# Reviewing a minibinder against the TNase-like domain of Drosophila SND1

The surface this binder covers combines several strands, a stretch of loop and a short helix, with hydrophobic side chains lying among charged ones. It belongs to the TNase-like domain of Staphylococcal nuclease domain-containing protein 1 (SND1) from Drosophila melanogaster.

Target sequence: NPVKAIIEHVRDGSTVRAFLLPDFHYITLMISGIRCPGVKLDADGKPDLSVKVPFADEARYYVETRLLQRDVEIRLESVNNSNFIGTILYPKGNIAESLLREGLAKCVDWSMAVMKTGTDKLRAAERFAKEKRLRQWQD

Starting design, 94 residues: GELTVEEVKEYILKLLEEAPNLTSEEIDEKFRNYISKNYDSIRKLFREKSRELFDFIFDLLGEDPEDYQDFFENEDEMVFIFTFVGLYILKKYQ

Structure prediction before any mutation:
Amino acid sequence: NPVKAIIEHVRDGSTVRAFLLPDFHYITLMISGIRCPGVKLDADGKPDLSVKVPFADEARYYVETRLLQRDVEIRLESVNNSNFIGTILYPKGNIAESLLREGLAKCVDWSMAVMKTGTDKLRAAERFAKEKRLRQWQD
Amino acid sequence: GELTVEEVKEYILKLLEEAPNLTSEEIDEKFRNYISKNYDSIRKLFREKSRELFDFIFDLLGEDPEDYQDFFENEDEMVFIFTFVGLYILKKYQ
């Protein structure tokens, strides 16, 4: 069953920090089925903000403006302590599908394997972005 | 003592050979127990040799490890994803 949550921090388009309600457990949630471009790491494994990854900021901003500080529902699909893989549901549906349709994410097979339903919609959204040559698919 | 990258690889390859004779639940239990039993050693391997482990597991998937190098912020996240990718591989070829 989906649980209510508040998105507290958006690390990148496919990774957020959230409070699970009602107990306010603070978790890292990786969005099921997709990967957005993210920040590059330096040799020490720290973020190198001097390197601009195409569409990384745009993907993060897309998620921030739609989810940050908002009540959402999360379907938790896999769990290990404070690390989760799950689907975030907001008024327009699955945020992953929205990101894919905009060309801001790509489908990831091993991540989609944890999903019980909805993988066909993710593939269709990705196909739409590819056909329209949106963002990551423009070349 | 401490695990080596080669010992982790050998475990996974052996389990992969056994996987056609196991149920999904048996695979899940065996692999998760291996990770849990050896958690501190495996975290240490990811701190020191994460590239070798990810090269191995993503090569088994047929994916380019470079596509995932900026995915993780800490060893616990690395072990988490390594476990799920490993389970996916082990269950895919039953």

Binder helix 3 lies against the target loop around Arg35. Helix 4 covers target Met30, the strands from Ser78 to Ile85 and the helix bearing Trp110, while two binder glutamates pair with target Arg11. All structures and outcomes here are computer predictions, not measurements.

## Round 1: Asn33Lys/Asp70Ile/Phe71Ser

Binder Asp70 forms a salt bridge with target Arg35 and touches Val39 and Lys40. Binder Phe71 rests on target Met30 and Arg35, while Asn33 has no lasting contact.

The variant scores level with the start, which remains the running best. Its Ile70 meets target Trp110, and its Ser71 hydrogen-bonds to target Arg11 and Asp12. These gains may offset the lost salt bridge and reduced packing around target Met30.

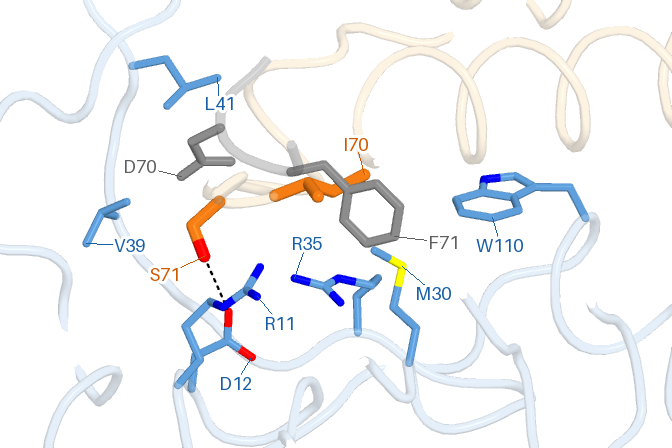
Asp70Ile/Phe71Ser, with old side chains in gray, new ones in orange and target residues, including Arg11, Asp12, Arg35 and Trp110, in blue. The close-ups each come from a single predicted structure, whose polar contacts are dashed; the text follows the consensus of the predictions, so the two can differ.

## Round 2: Phe31Leu/Phe71Met

Of these two binder phenylalanines, only Phe71 consistently touches the target, at Met30 and Arg35.

The modelled interaction is essentially unchanged, and neither substitution is kept. The new Met71 lies against target Arg35 and Trp110, suggesting that a flexible hydrophobic chain can stand in for the ring.

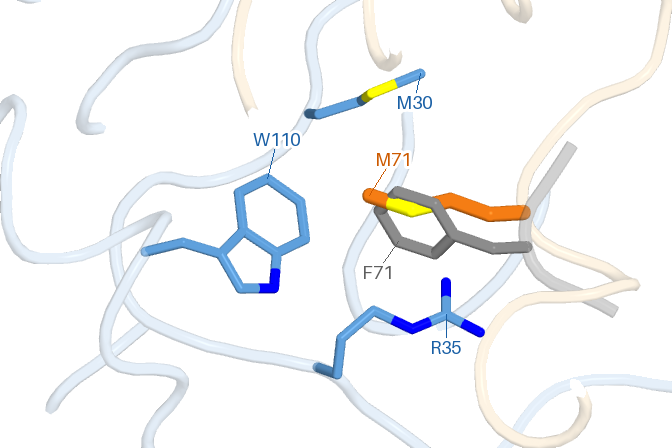
Phe71Met beside target Met30, Arg35 and Trp110.

## Round 3: Asp70His/Phe71Met

This pair replaces the binder aspartate that bridges to target Arg35 and the ring that covers target Met30 and Arg35.

It scores above the start and becomes the running best. Binder His70 fits against target Asp12, Gly38 and Val39 and hydrogen-bonds to the Cys36 backbone. Binder Met71 touches target Ser14 and Met30, its backbone bonding to Arg11, and binder Asp67 gains a salt bridge with target Lys40. Since Met71 brings no gain in round 2, the histidine's fit to the loop is the likelier cause, though the two may cooperate.

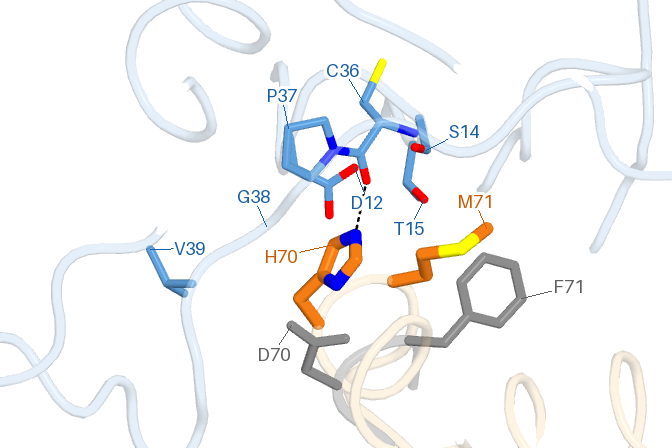
Asp70His/Phe71Met with target Asp12, Ser14 and the loop from Cys36 to Val39.

## Round 4: Glu77Met/Phe84Ser

In binder helix 4, Glu77 pairs with target Arg11 and hydrogen-bonds to Thr28. The binder's Phe84 leans on target Ser78 and Ile85.

The result scores about the same as the running best, which stays. Binder Met77 turns to target Asn83, and binder Ser84 touches target Trp110. Either the lost contacts matter little, or a benefit at one position hides a cost at the other.

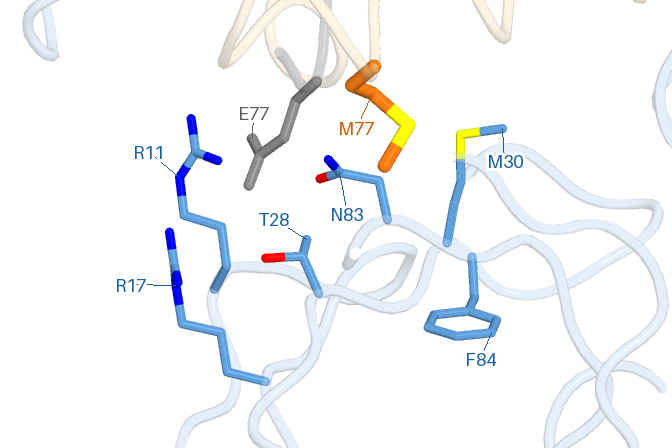
Glu77Met among target Arg11, Thr28, Met30 and Asn83.

## Round 5: Gln69Met/Asp76His

Binder Gln69 sits against target Leu41, and binder Asp76 only grazes target Asn83.

The modelled interaction gets weaker, so the pair is dropped. Neither new side chain makes much contact. Elsewhere, binder Tyr68, Phe80 and Ile81 lose their packing with target Val108, Met30 and Trp110 respectively, which may account for the decline.

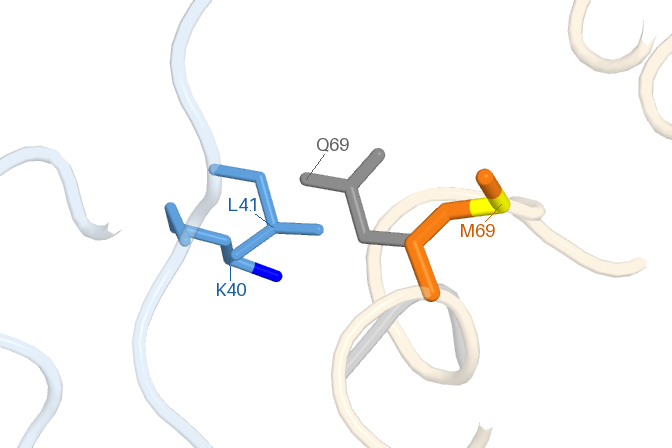
Gln69Met next to target Lys40 and Leu41.

## Round 6: Asp67Tyr/Phe80His/Val85Leu

Binder Asp67 contacts target Arg35 and Lys40, and binder Val85 touches target Trp110. The binder's Phe80 nestles among target Met30, Asn80, Asn83, Phe84 and Ile85.

This variant scores far below the running best and is discarded. It cannot be placed reliably on the target, so its new contacts are unknown. Swapping a well-packed phenyl ring for a smaller, polar one is a plausible cause, but the other two substitutions could also contribute.

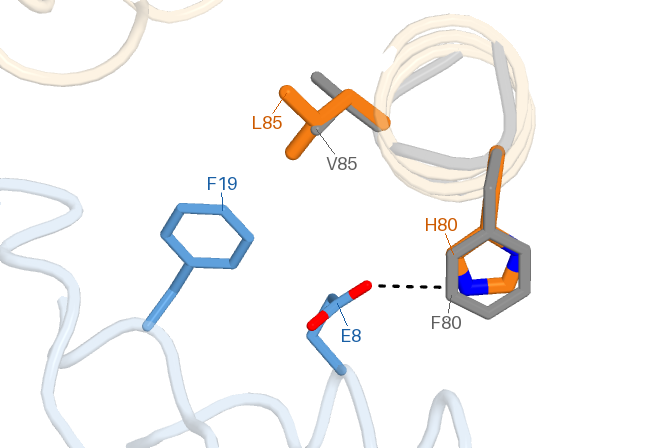
Phe80His/Val85Leu, with the old binder laid onto the new pose and target Glu8 and Phe19 drawn.

## Round 7: Tyr68Leu/His70Thr/Glu73Asp

Binder Tyr68 touches target Arg35, Val108 and Trp110, hydrogen-bonding to the last. Binder His70 lines the target loop, and binder Glu73 pairs with target Arg11.

With all three replaced, the modelled interaction weakens and the running best holds. The new Asp73 keeps the salt bridge and Thr70 keeps much of the loop contact, but Leu68 scarcely reaches target Arg35. Losing the tyrosine therefore looks the most likely cost, although bonds to target Lys40 also disappear.

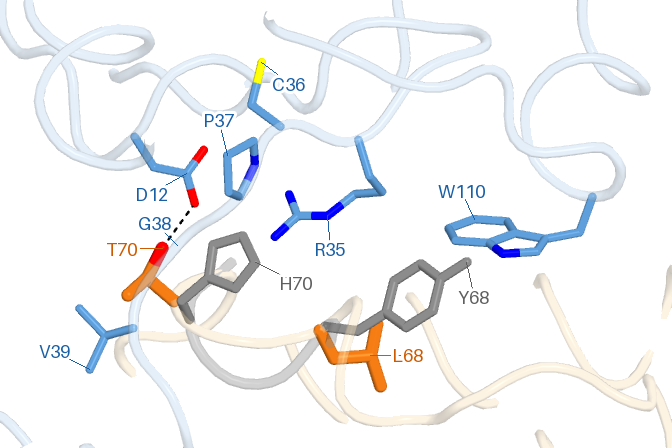
Tyr68Leu/His70Thr with target Asp12, Arg35, Val39 and Trp110.

## Round 8: Tyr39Arg/Gln69Met/Phe84Asn

Binder Tyr39 has no stable partner on the target. The binder's Gln69 touches target Leu41, and its Phe84 covers target Ser78 and Ile85.

The modelled interaction gets much stronger, and all three substitutions enter the running best. Binder Asn84 hydrogen-bonds to target Ser78 while touching Ile85 and Trp110, and binder Phe80 trades target Met30 for Ser78 and Val79. The new Arg39 makes no regular contact, and Met69 simply retains target Leu41. A compact amide suited to the serine hydroxyl is the most plausible explanation, though it is not tested alone.

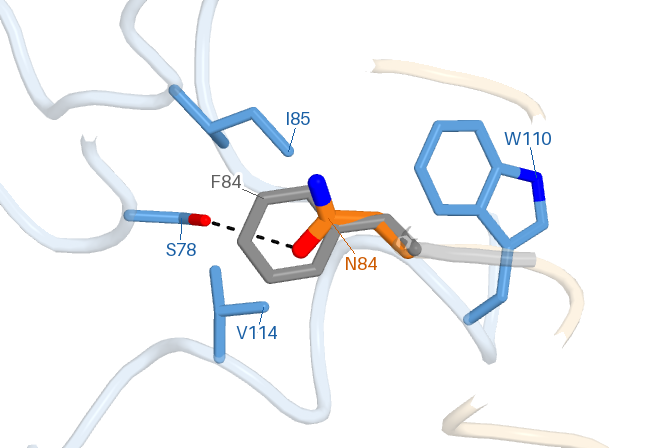
Phe84Asn amid target Ser78, Ile85, Trp110 and Val114.

## Round 9: Met71Ile/Glu77Gln

Binder Met71 touches target Met30 and bonds through its backbone to Arg11. Binder Glu77 engages both target Arg11 and Thr28.

The pair scores far below the running best and is not kept. Its Ile71 preserves those methionine contacts and adds target Thr15 and Arg35, whereas its Gln77 leaves both partners for target Asn83. The lost salt bridge is a likely cost. If so, Phe84Ser may mask a similar loss in round 4; alternatively, the branched isoleucine may suit helix 3 poorly.

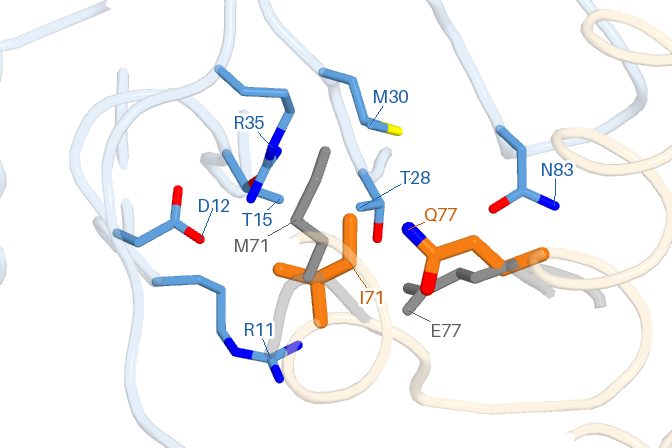
Met71Ile/Glu77Gln with target Arg11, Thr28, Met30, Arg35 and Asn83.

## Round 10: Met69Tyr/Phe72Trp

Binder Met69 rests on target Leu41, while binder Phe72 only brushes target Arg11 and Met30.

A weaker modelled interaction leaves the running best in place. The new Tyr69 has little contact with target Leu41, and Trp72 engages no more than the phenylalanine it replaces. The larger rings appear to add bulk without adding packing.

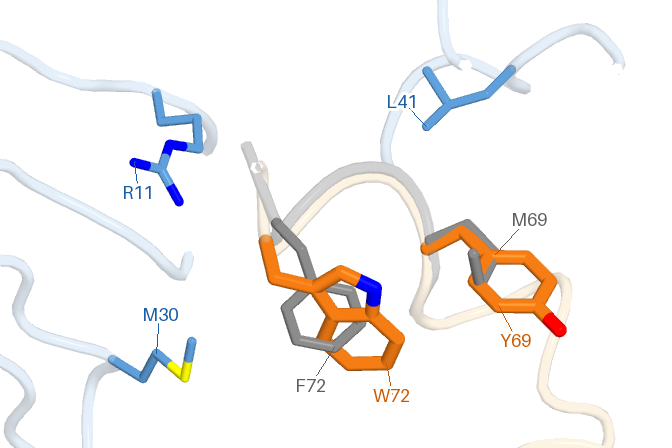
Met69Tyr/Phe72Trp near target Arg11, Met30 and Leu41.

## Round 11: His70Ser/Met71Tyr

Binder His70 lies along target Asp12, Gly38 and Val39, and its neighbor Met71 contacts target Arg11 and Met30.

The variant scores below the running best and is set aside. This is despite new hydrogen bonds from binder Ser70 to target Asp12 and Arg35, and from binder Tyr71 to the target Ile34 backbone. Such bonds must compete with water and may not repay the packing lost by binder residues 67, 70 and 77.

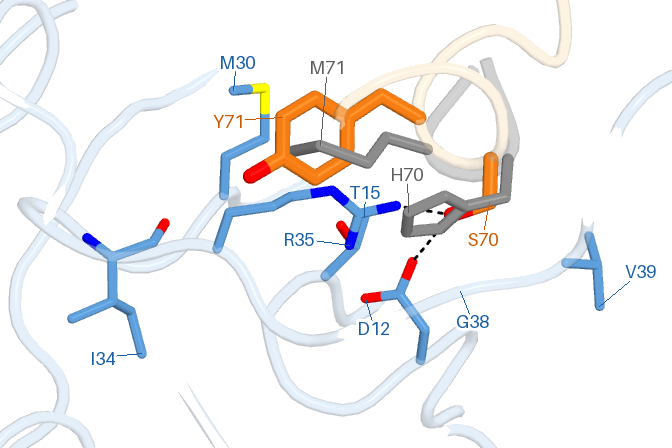
His70Ser/Met71Tyr with target Asp12, Met30, Ile34 and Arg35.

## Round 12: Tyr68Ile/Glu73Trp/Tyr88Met

Both binder tyrosines touch target Trp110, with Tyr68 also reaching target Arg35, and Tyr88 target Asp109 and Ala113. Binder Glu73 bridges to target Arg11.

The modelled interaction gets much weaker, and nothing is carried forward. The new Ile68 makes only glancing contact, Trp73 moves to target Met30 and Arg35, and Met88 loses target Asp109. Position 68 echoes round 7, and the missing salt bridge may deepen the loss here.

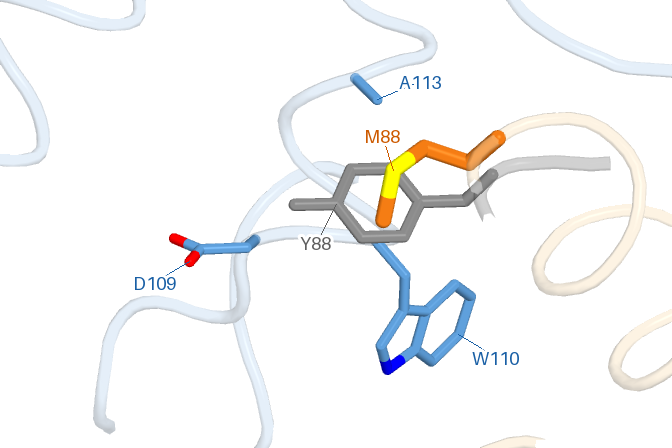
Tyr88Met against target Asp109, Trp110 and Ala113.

## Round 13: Leu61Ile/Ile81Met

Binder Leu61 touches target Trp110, and binder Ile81 spans target Met30 and Trp110.

This design scores above the running best and replaces it. Both new side chains keep the same partners, so the contacts do not explain the gain. A subtly closer fit around the tryptophan is possible.

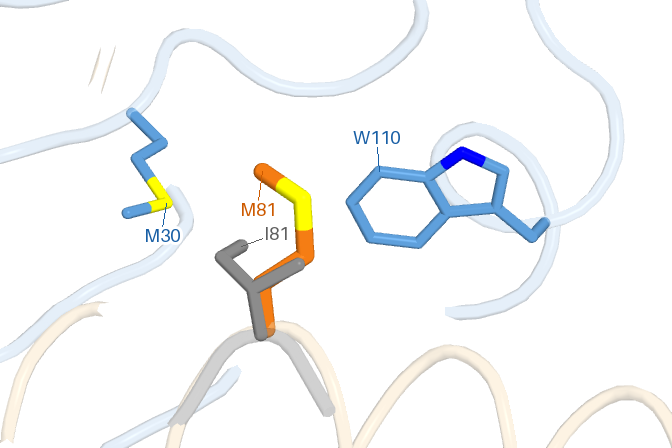
Ile81Met with target Met30 and Trp110.

## Round 14: Asp67Glu/Met71Gln

Binder Asp67 now pairs with target Arg35, while binder Met71 contacts target Arg11, Ser14 and Met30.

The modelled interaction holds steady, and the running best is retained. The longer Glu67 bridges to both target Arg35 and Lys40. Binder Gln71 keeps the backbone bond and exchanges packing for a hydrogen bond to target Thr15. Gains and losses seem to balance.

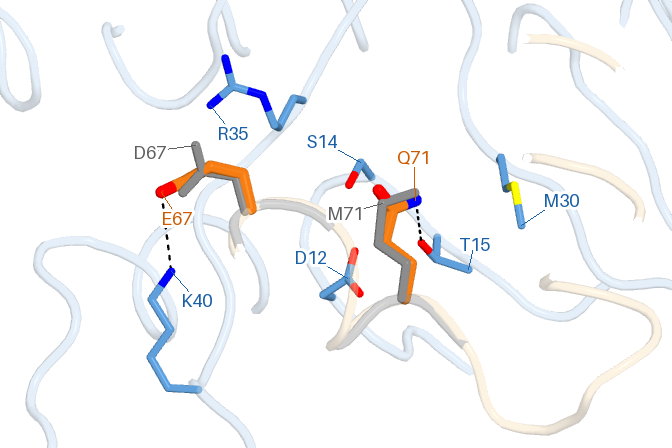
Asp67Glu/Met71Gln with target Thr15, Met30, Arg35 and Lys40.

## The final design

The best design overall comes from round 13 and scores far above the start, with a confidently predicted interface. It carries Tyr39Arg/Leu61Ile/Gln69Met/Asp70His/Phe71Met/Ile81Met/Phe84Asn.

Final sequence: GELTVEEVKEYILKLLEEAPNLTSEEIDEKFRNYISKNRDSIRKLFREKSRELFDFIFDLIGEDPEDYMHMFENEDEMVFMFTNVGLYILKKYQ

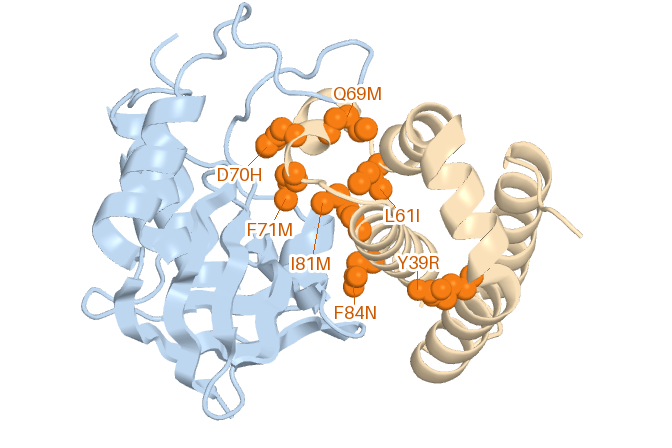
The whole final complex, with the target pale blue, the binder pale orange and side chains that differ from the start as orange spheres.

## What this target wants from a binder

The predictions favor hydrophobic cover for target Trp110 and Met30, supplied by binder Ile61, Tyr68, Met81, Val85 and Tyr88. Over the target strands around Ser78 and Ile85, they favor binder Phe80 beside a small hydrogen-bonding residue such as Asn84.

On the polar side, the preferred design places acidic residues at binder positions 73 and 77 against target Arg11, another at 67 near target Arg35, and histidine at 70 along the target loop. Binder position 71 appears to accept methionine or glutamine.

The predictions discourage aliphatic replacements for binder Tyr68, serine or threonine in place of His70, and larger rings at 69 and 72. They also argue for caution in disturbing binder Phe80 or either salt bridge to target Arg11. Because every round combines substitutions, each single-position preference remains an inference.